# Fitting an antibody to a MerR family regulator

The starting design is an antibody Fv, modelled against a mostly helical patch of a MerR family transcriptional regulator from Acidithiobacillus.

Target: MVSPPITVIEAELLEEGDFCFDFPHFCTLLHCAEGEAVQLVRYGVIHPEGSGPQHWRFRSLDLYRARLSRRLSRDLEIDMAGAALAVDLLERLRGWKL

Starting design: VH: QVQLQESGPGLVKPSETLSLTCTVSGFSVSSYIWHWVRQAPGKGLEWLGVIYKSGSTFYNTPFTSRLTISVDTSKNQFSLKLSSVTAADTAVYYCARFFQLALDHWGQGTLVTVSS VL: EIVLTQSPDFQSVTPKEKVTITCRASQSVGVFLHWYQQKPDQSPKLLIKHAKFLESGIPSRFSGSGSGTDFTLTINSLEAEDAATYYCQQNNRYPVTFGQGTKLEIK

Here is the predicted structure of the unmutated complex.
Amino acid sequence: MVSPPITVIEAELLEEGDFCFDFPHFCTLLHCAEGEAVQLVRYGVIHPEGSGPQHWRFRSLDLYRARLSRRLSRDLEIDMAGAALAVDLLERLRGWKL
Amino acid sequence: QVQLQESGPGLVKPSETLSLTCTVSGFSVSSYIWHWVRQAPGKGLEWLGVIYKSGSTFYNTPFTSRLTISVDTSKNQFSLKLSSVTAADTAVYYCARFFQLALDHWGQGTLVTVSS
Amino acid sequence: EIVLTQSPDFQSVTPKEKVTITCRASQSVGVFLHWYQQKPDQSPKLLIKHAKFLESGIPSRFSGSGSGTDFTLTINSLEAEDAATYYCQQNNRYPVTFGQGTKLEIK
């Protein structure tokens, strides 16, 4: 299976699957404002557990997806909806077997 | 509670292979990413390498030809082998758990002395 | 390889004083910089992860700040049990690297 290009941190994020971070911590790790992270949730880039921002728990994969989405949006000059779709497609390619 | 315990011979002859085992209690060894770190007497910490859940490994540059990290799921252990050792490999060796992007839990360390 | 340079290498400190230890990275590590405490004959203990997040069970007198290349560990009112060696560590890029350590002693 061909892996996408990733940083060392992103390789470690892909390996971890447990819920790890609350909302303020997640925003710090992503280097983003809370409003931007809320938009990532709205567009389906990331899927925290919990009923609202004060109860959200984020997994390592949410951070990976968010970082990838921001890189794709910047590099391809596409909006957040396009970036969310691109992230989903890249994950499907990663999971295919021959 | 997660507990990590290093074990292995405390004395290894030059040119031989240093072999250590980290026994994991409280969780499955297959559930986390594991690191090895060492510390020469009176010196700082030196990162050796990592093993991922997939079994993939990555080693610090000076050790790429001599280091092997592996997992034994049946014994709930992961291990380190360092070949062709010299006196420069004398150190306390630590195993550590990677969790939430940091090394949050460390074993007690085991001193390995390389001596004729 | 990212080199982490701590300052000072050694400091002798009066109890109840504020202590500041710095760590400078040779290139940006974002917030992926962590602080460890190591007492004599003990393994390292995680104090602060991701520059500023205090690990569970660590006293609130410890704090961290910084991002990018310049980071600070602060002990606001030093206590006798804080005599130890402190290391910064980055895992933004492999290989994982540690600072050379800062030894604190109590006067």

Numbering runs sequentially along each chain, and binder residues carry a VH or VL prefix. VH I33, Y52, K53, S54 and F98 gather around the target's acidic E12 and E15, while VH L101 reaches hydrophobic target residues L13, F21 and L29. The VL loops cover target V8, I9, E12, H25, T28 and L29.

All structures and outcomes here are predictions, untested by experiment. Each round alters the best design so far, the incumbent.

## Round 1: VL G30D

VL G30, in CDR-L1, has no steady target contact. Does G30D improve binding? No, predicted binding is worse, and the variant cannot be placed reliably. The loop may need glycine's flexibility or dislike the added charge.

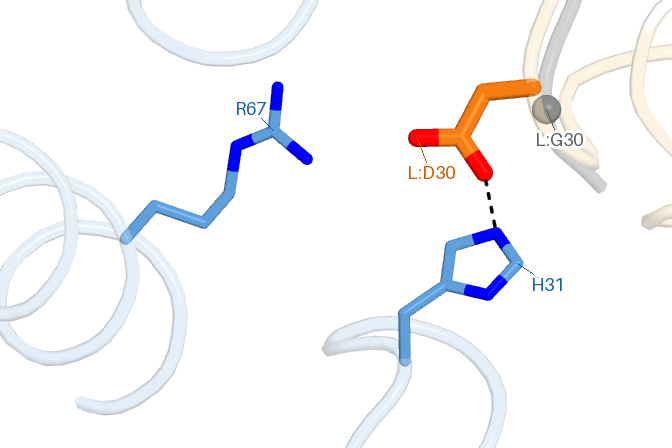
VL G30D near target H31 and R67, with the old side chain gray, the new one orange and the target's residues blue. In every panel, a dashed line is a polar contact in that particular model; the text follows the consensus of the predictions, so the two can differ.

## Round 2: VH Y52R/VL F53R

VH Y52 rests against target E12 and E15, and VL F53 against target H25 and T28. True or false: two arginines would boost affinity? False; predicted affinity falls. No dependable pose emerges, and losing either ring could be responsible.

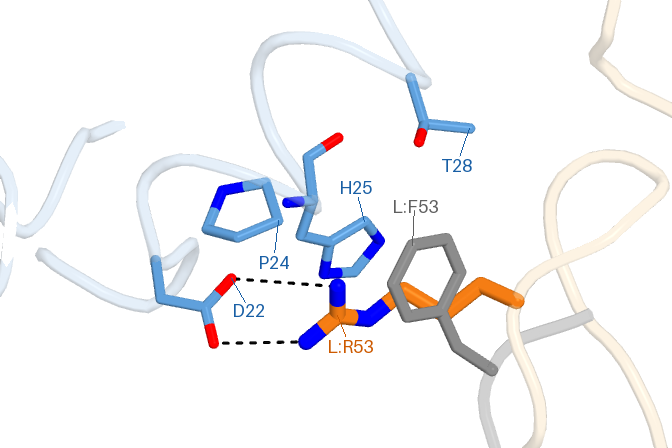
VL F53R beside target D22, P24, H25 and T28.

## Round 3: VH Y52F/VL F32I

This pair removes VH Y52's hydroxyl and shrinks VL F32, which touches target I9 and L29. Is it likely to harm binding? Yes, harm is predicted. The geometry is too uncertain to say which replacement matters.

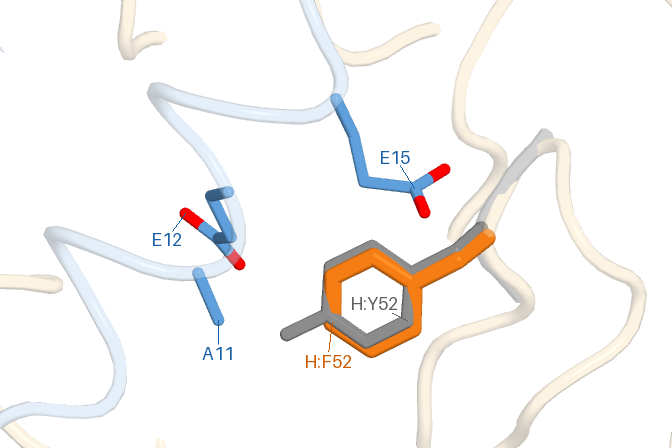
VH Y52F beside target A11, E12 and E15.

## Round 4: VH S54Y/VL F32V

VH S54 hydrogen-bonds to target E15 through its backbone, and VL F32 covers target I9 and L29. Is S54Y/F32V an improvement? No, it is a large predicted step backward, with no trustworthy pose. Tyrosine might crowd CDR-H2, or valine might leave a gap.

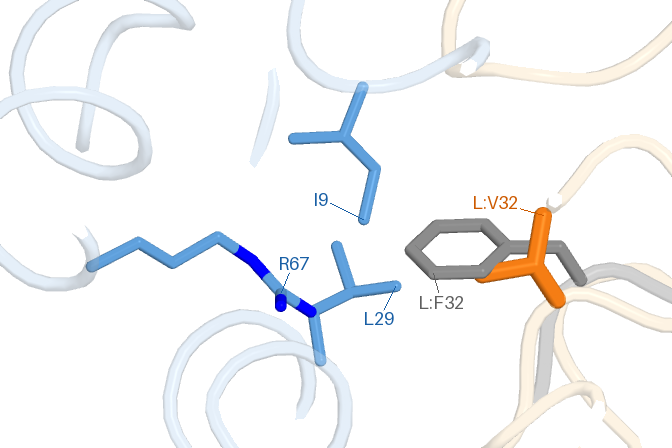
VL F32V with target I9, L29 and R67.

## Round 5: VH L101F/VL N91D

VH L101 nestles among target L13, F21 and L29, while VL N91 grazes target I9 and E12. What should L101F/N91D do to binding? It is expected to weaken it. The pose is unresolved, so an oversized ring and repulsion from E12 are only guesses.

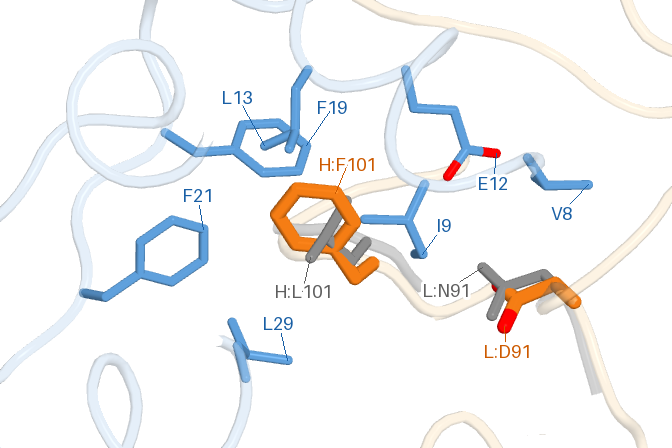
VH L101F/VL N91D among target I9, E12, L13, F21 and L29.

## Round 6: VH F98R/VL F53Y

VH F98 leans on target E12, and VL F53 on target H25 and T28. Is F98R/F53Y a stronger or weaker binder? Far weaker, by prediction, and without a reliable placement. Offering E12 a positive partner is apparently not enough in this pair.

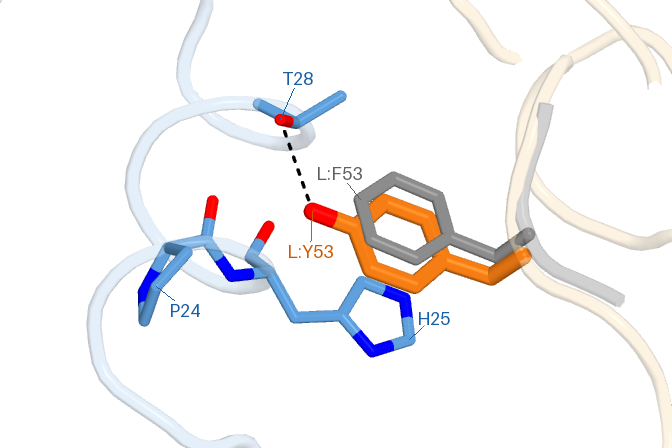
VL F53Y beside target P24, H25 and T28.

## Round 7: VL F53L

Does leucine alone, replacing the CDR-L2 ring against target H25 and T28, help binding? No, computed binding is worse. No clear pose shows why, but leucine is also hydrophobic, so the ring's size or flatness probably matters.

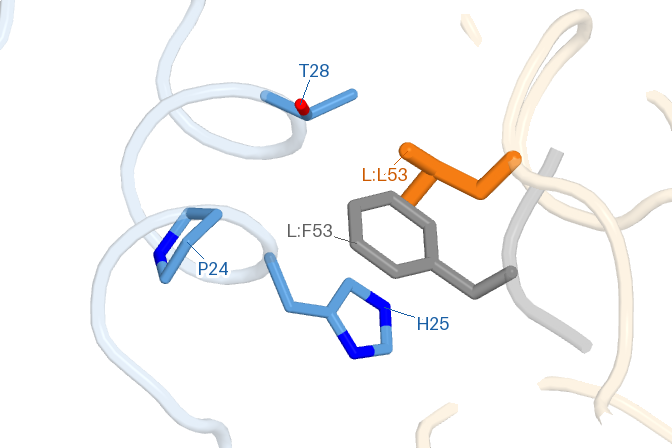
VL F53L beside target P24, H25 and T28.

## Round 8: VH F99K/L103I

In CDR-H3, VH F99 brushes target E16 and D18, while VH L103 makes no lasting contact. True or false: F99K/L103I would raise affinity? True; predicted affinity rises greatly, and this variant replaces the starting design as incumbent.

VH K99 only skims E16, and VH I103 still has no steady contact, so contacts do not explain the gain. Lysine may suit the acidic surroundings, or the pair may reshape the loop.

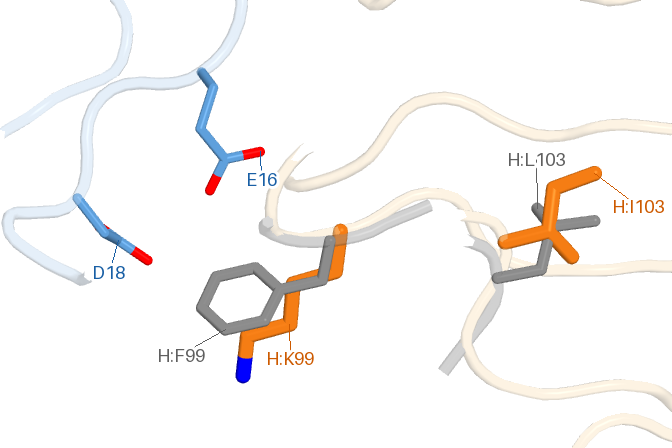
VH F99K/L103I with target E16 and D18.

## Round 9: VH F98V/L101I

VH F98 meets target E12, and VH L101 now touches target E12, L13 and F21. Is F98V/L101I likely to be harmful? No, it is predicted to be neutral, and the incumbent stays.

VH V98 hardly reaches E12, VH I101 lies against target I9 and L13, and VH I33 picks up E12. That redistribution may offset the missing ring.

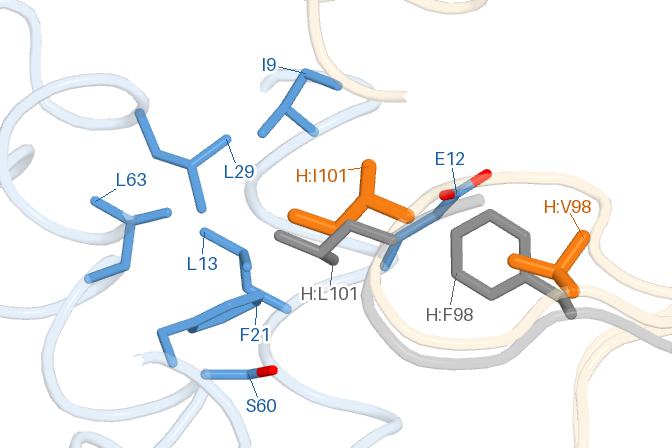
VH F98V/L101I among target I9, E12, L13 and F21.

## Round 10: VL K52F

VL K52 lies against target T28. Does phenylalanine improve on the incumbent? No, it is a predicted step backward. The ring still touches T28 and VH I33 gains target E12, so the contacts leave the loss unexplained.

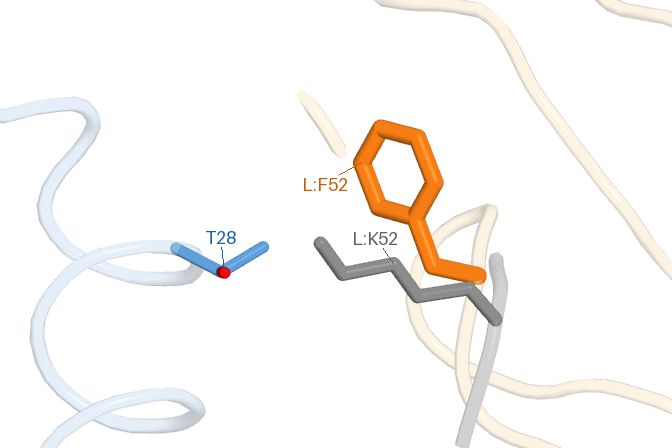
VL K52F beside target T28.

## Round 11: VL V31L/Y94T

VL V31 touches target T28 and L29, while VL Y94 rests on target V8 and hydrogen-bonds to target E12. What would V31L/Y94T do to binding? It is expected to weaken it sharply.

VL L31 keeps both neighbours, VL T94 keeps only V8, and VL F32 loses L29. Leucine may displace that adjacent ring, or threonine may be too small.

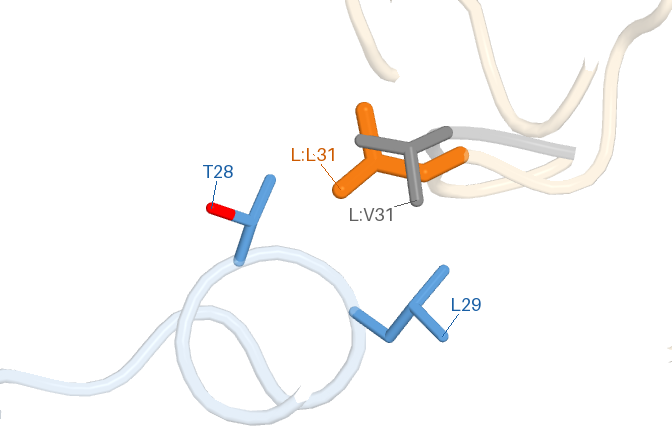
VL V31L beside target T28 and L29.

## Round 12: VL F53E/N91T

VL F53 covers target H25 and T28, and VL N91 lightly touches target I9 and E12. Does F53E/N91T bind more strongly or more weakly? Much more weakly, the prediction says, with no credible pose. Trading the ring for a charge is a plausible cause, though N91T may contribute.

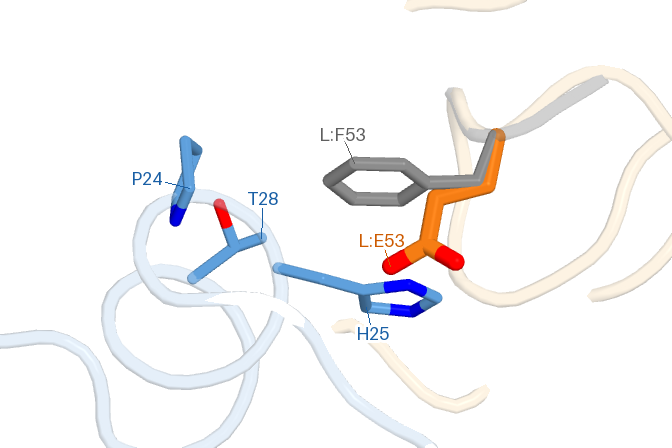
VL F53E, laid onto the earlier design's pose, near target P24, H25 and T28.

## Round 13: VL Y94F

VL Y94, in CDR-L3, contacts target V8 and bonds to target E12. Does removing its hydroxyl help? No, predicted binding stays about the same, and the incumbent holds.

VL F94 touches target P5 and V8, and VL N92 gains a backbone-to-backbone hydrogen bond with V8. The E12 bond thus seems replaceable.

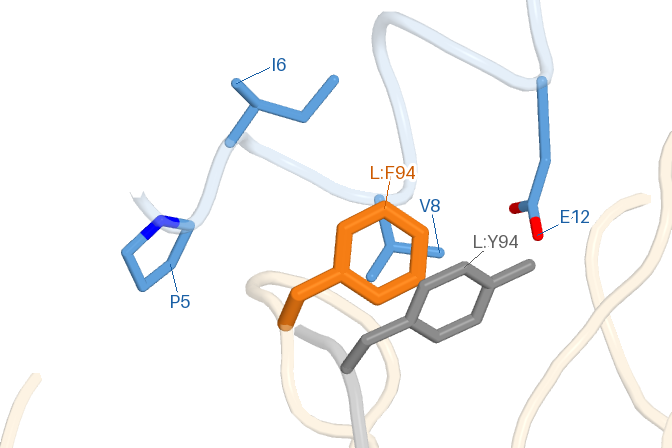
VL Y94F with target P5, V8 and E12.

## Round 14: VL F53I

True or false: swapping the ring against target H25 and T28 for isoleucine would boost affinity? False; computed affinity drops steeply. VL I53 reaches both residues, but VL V31 loses T28. As with leucine, a branched side chain seems a poor substitute for a flat face.

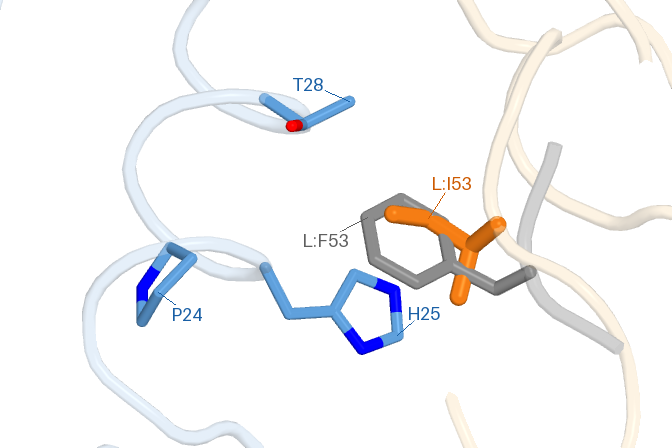
VL F53I beside target P24, H25 and T28.

## Round 15: VL Y94R

Is arginine likely to do harm in place of the tyrosine that meets target V8 and E12? No, it is predicted to be beneficial, and Y94R joins the incumbent.

VL R94 rests on V8 without a modelled salt bridge. Elsewhere, VH Y52 gains a hydrogen bond to E12, VH I33 contacts E12, and VH L101 reaches target I9. The benefit may come from this resettling, or from positive charge near an acidic helix.

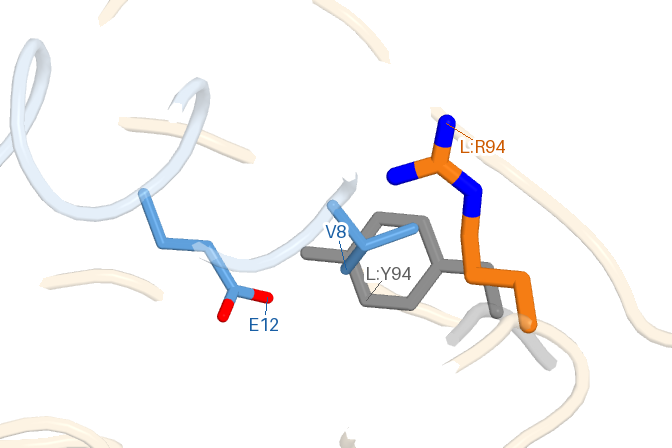
VL Y94R with target V8 and E12.

## Round 16: VH Y52R/VL R94Y

VH Y52 now bonds to target E12 and touches target E15, while VL R94 meets target V8. Is Y52R/R94Y an advance? No, the prediction is a setback.

VH R52 contacts target A11 and E15, leaving E12 to bond with VL Y94, and VH L101 trades target I9 for F21. Undoing round 15 could by itself explain the decline.

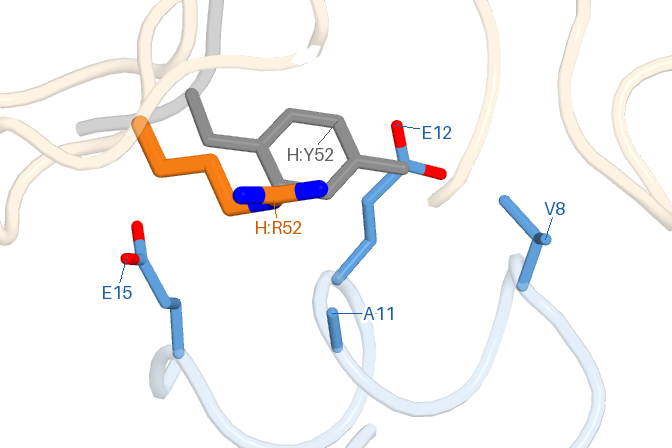
VH Y52R with target V8, A11, E12 and E15.

## Round 17: VH I33Q

VH I33, in CDR-H1, sits against target E12 and E15. What would glutamine do to binding? The expected effect is to weaken it.

VH Q33 hydrogen-bonds to E15, but VH Y52 loses its E12 bond and VH L101 loses target I9. Nonpolar packing along the glutamates seems worth more than the new bond.

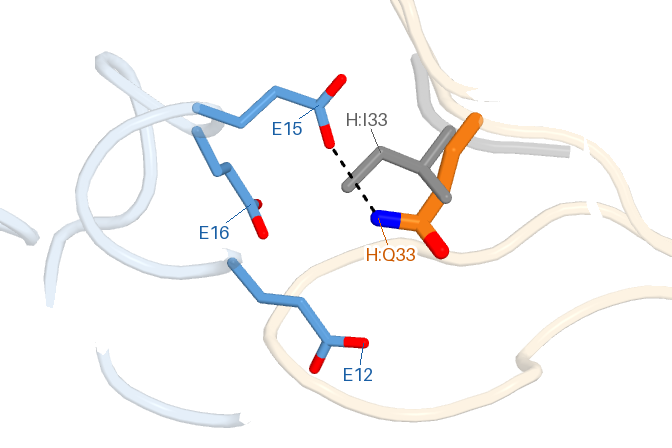
VH I33Q with target E12, E15 and E16.

## The resulting design

The best design comes from round 15 and carries VH F99K/L103I and VL Y94R. It is predicted to bind far better than the start, with moderate confidence in the modelled interface.

Final design: VH: QVQLQESGPGLVKPSETLSLTCTVSGFSVSSYIWHWVRQAPGKGLEWLGVIYKSGSTFYNTPFTSRLTISVDTSKNQFSLKLSSVTAADTAVYYCARFKQLAIDHWGQGTLVTVSS VL: EIVLTQSPDFQSVTPKEKVTITCRASQSVGVFLHWYQQKPDQSPKLLIKHAKFLESGIPSRFSGSGSGTDFTLTINSLEAEDAATYYCQQNNRRPVTFGQGTKLEIK

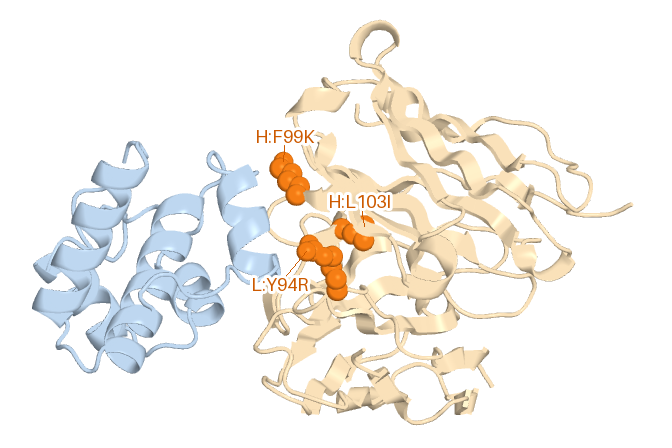
The final complex, with the target pale blue, the binder pale orange and the side chains that differ from the start as orange spheres.

## What this target wants

On the acidic side, VH I33, Y52, K53, S54 and F98 hold target E12 and E15, and VH Q100 bonds to target E16. The predictions favor nonpolar packing at VH 33, arginine at VL 94, and lysine at VH 99 together with isoleucine at VH 103. Positive charge is no general recipe, since pairs containing arginine at VH 52 or 98 lose ground. Tyrosine remains the safest choice at VH 52, though it is never replaced alone.

Across target I9, L13, H25, T28 and L29, the predictions favor keeping an aliphatic side chain at VH 101, lysine at VL 52 and, most clearly, phenylalanine at VL 53. Support for VL V31 and F32 comes only from paired replacements, and VL H50's hydrogen bond to H25 goes untested. The clearest things to avoid are aspartate at VL 30, phenylalanine at VL 52, glutamine at VH 33, and leucine or isoleucine in place of the VL 53 ring.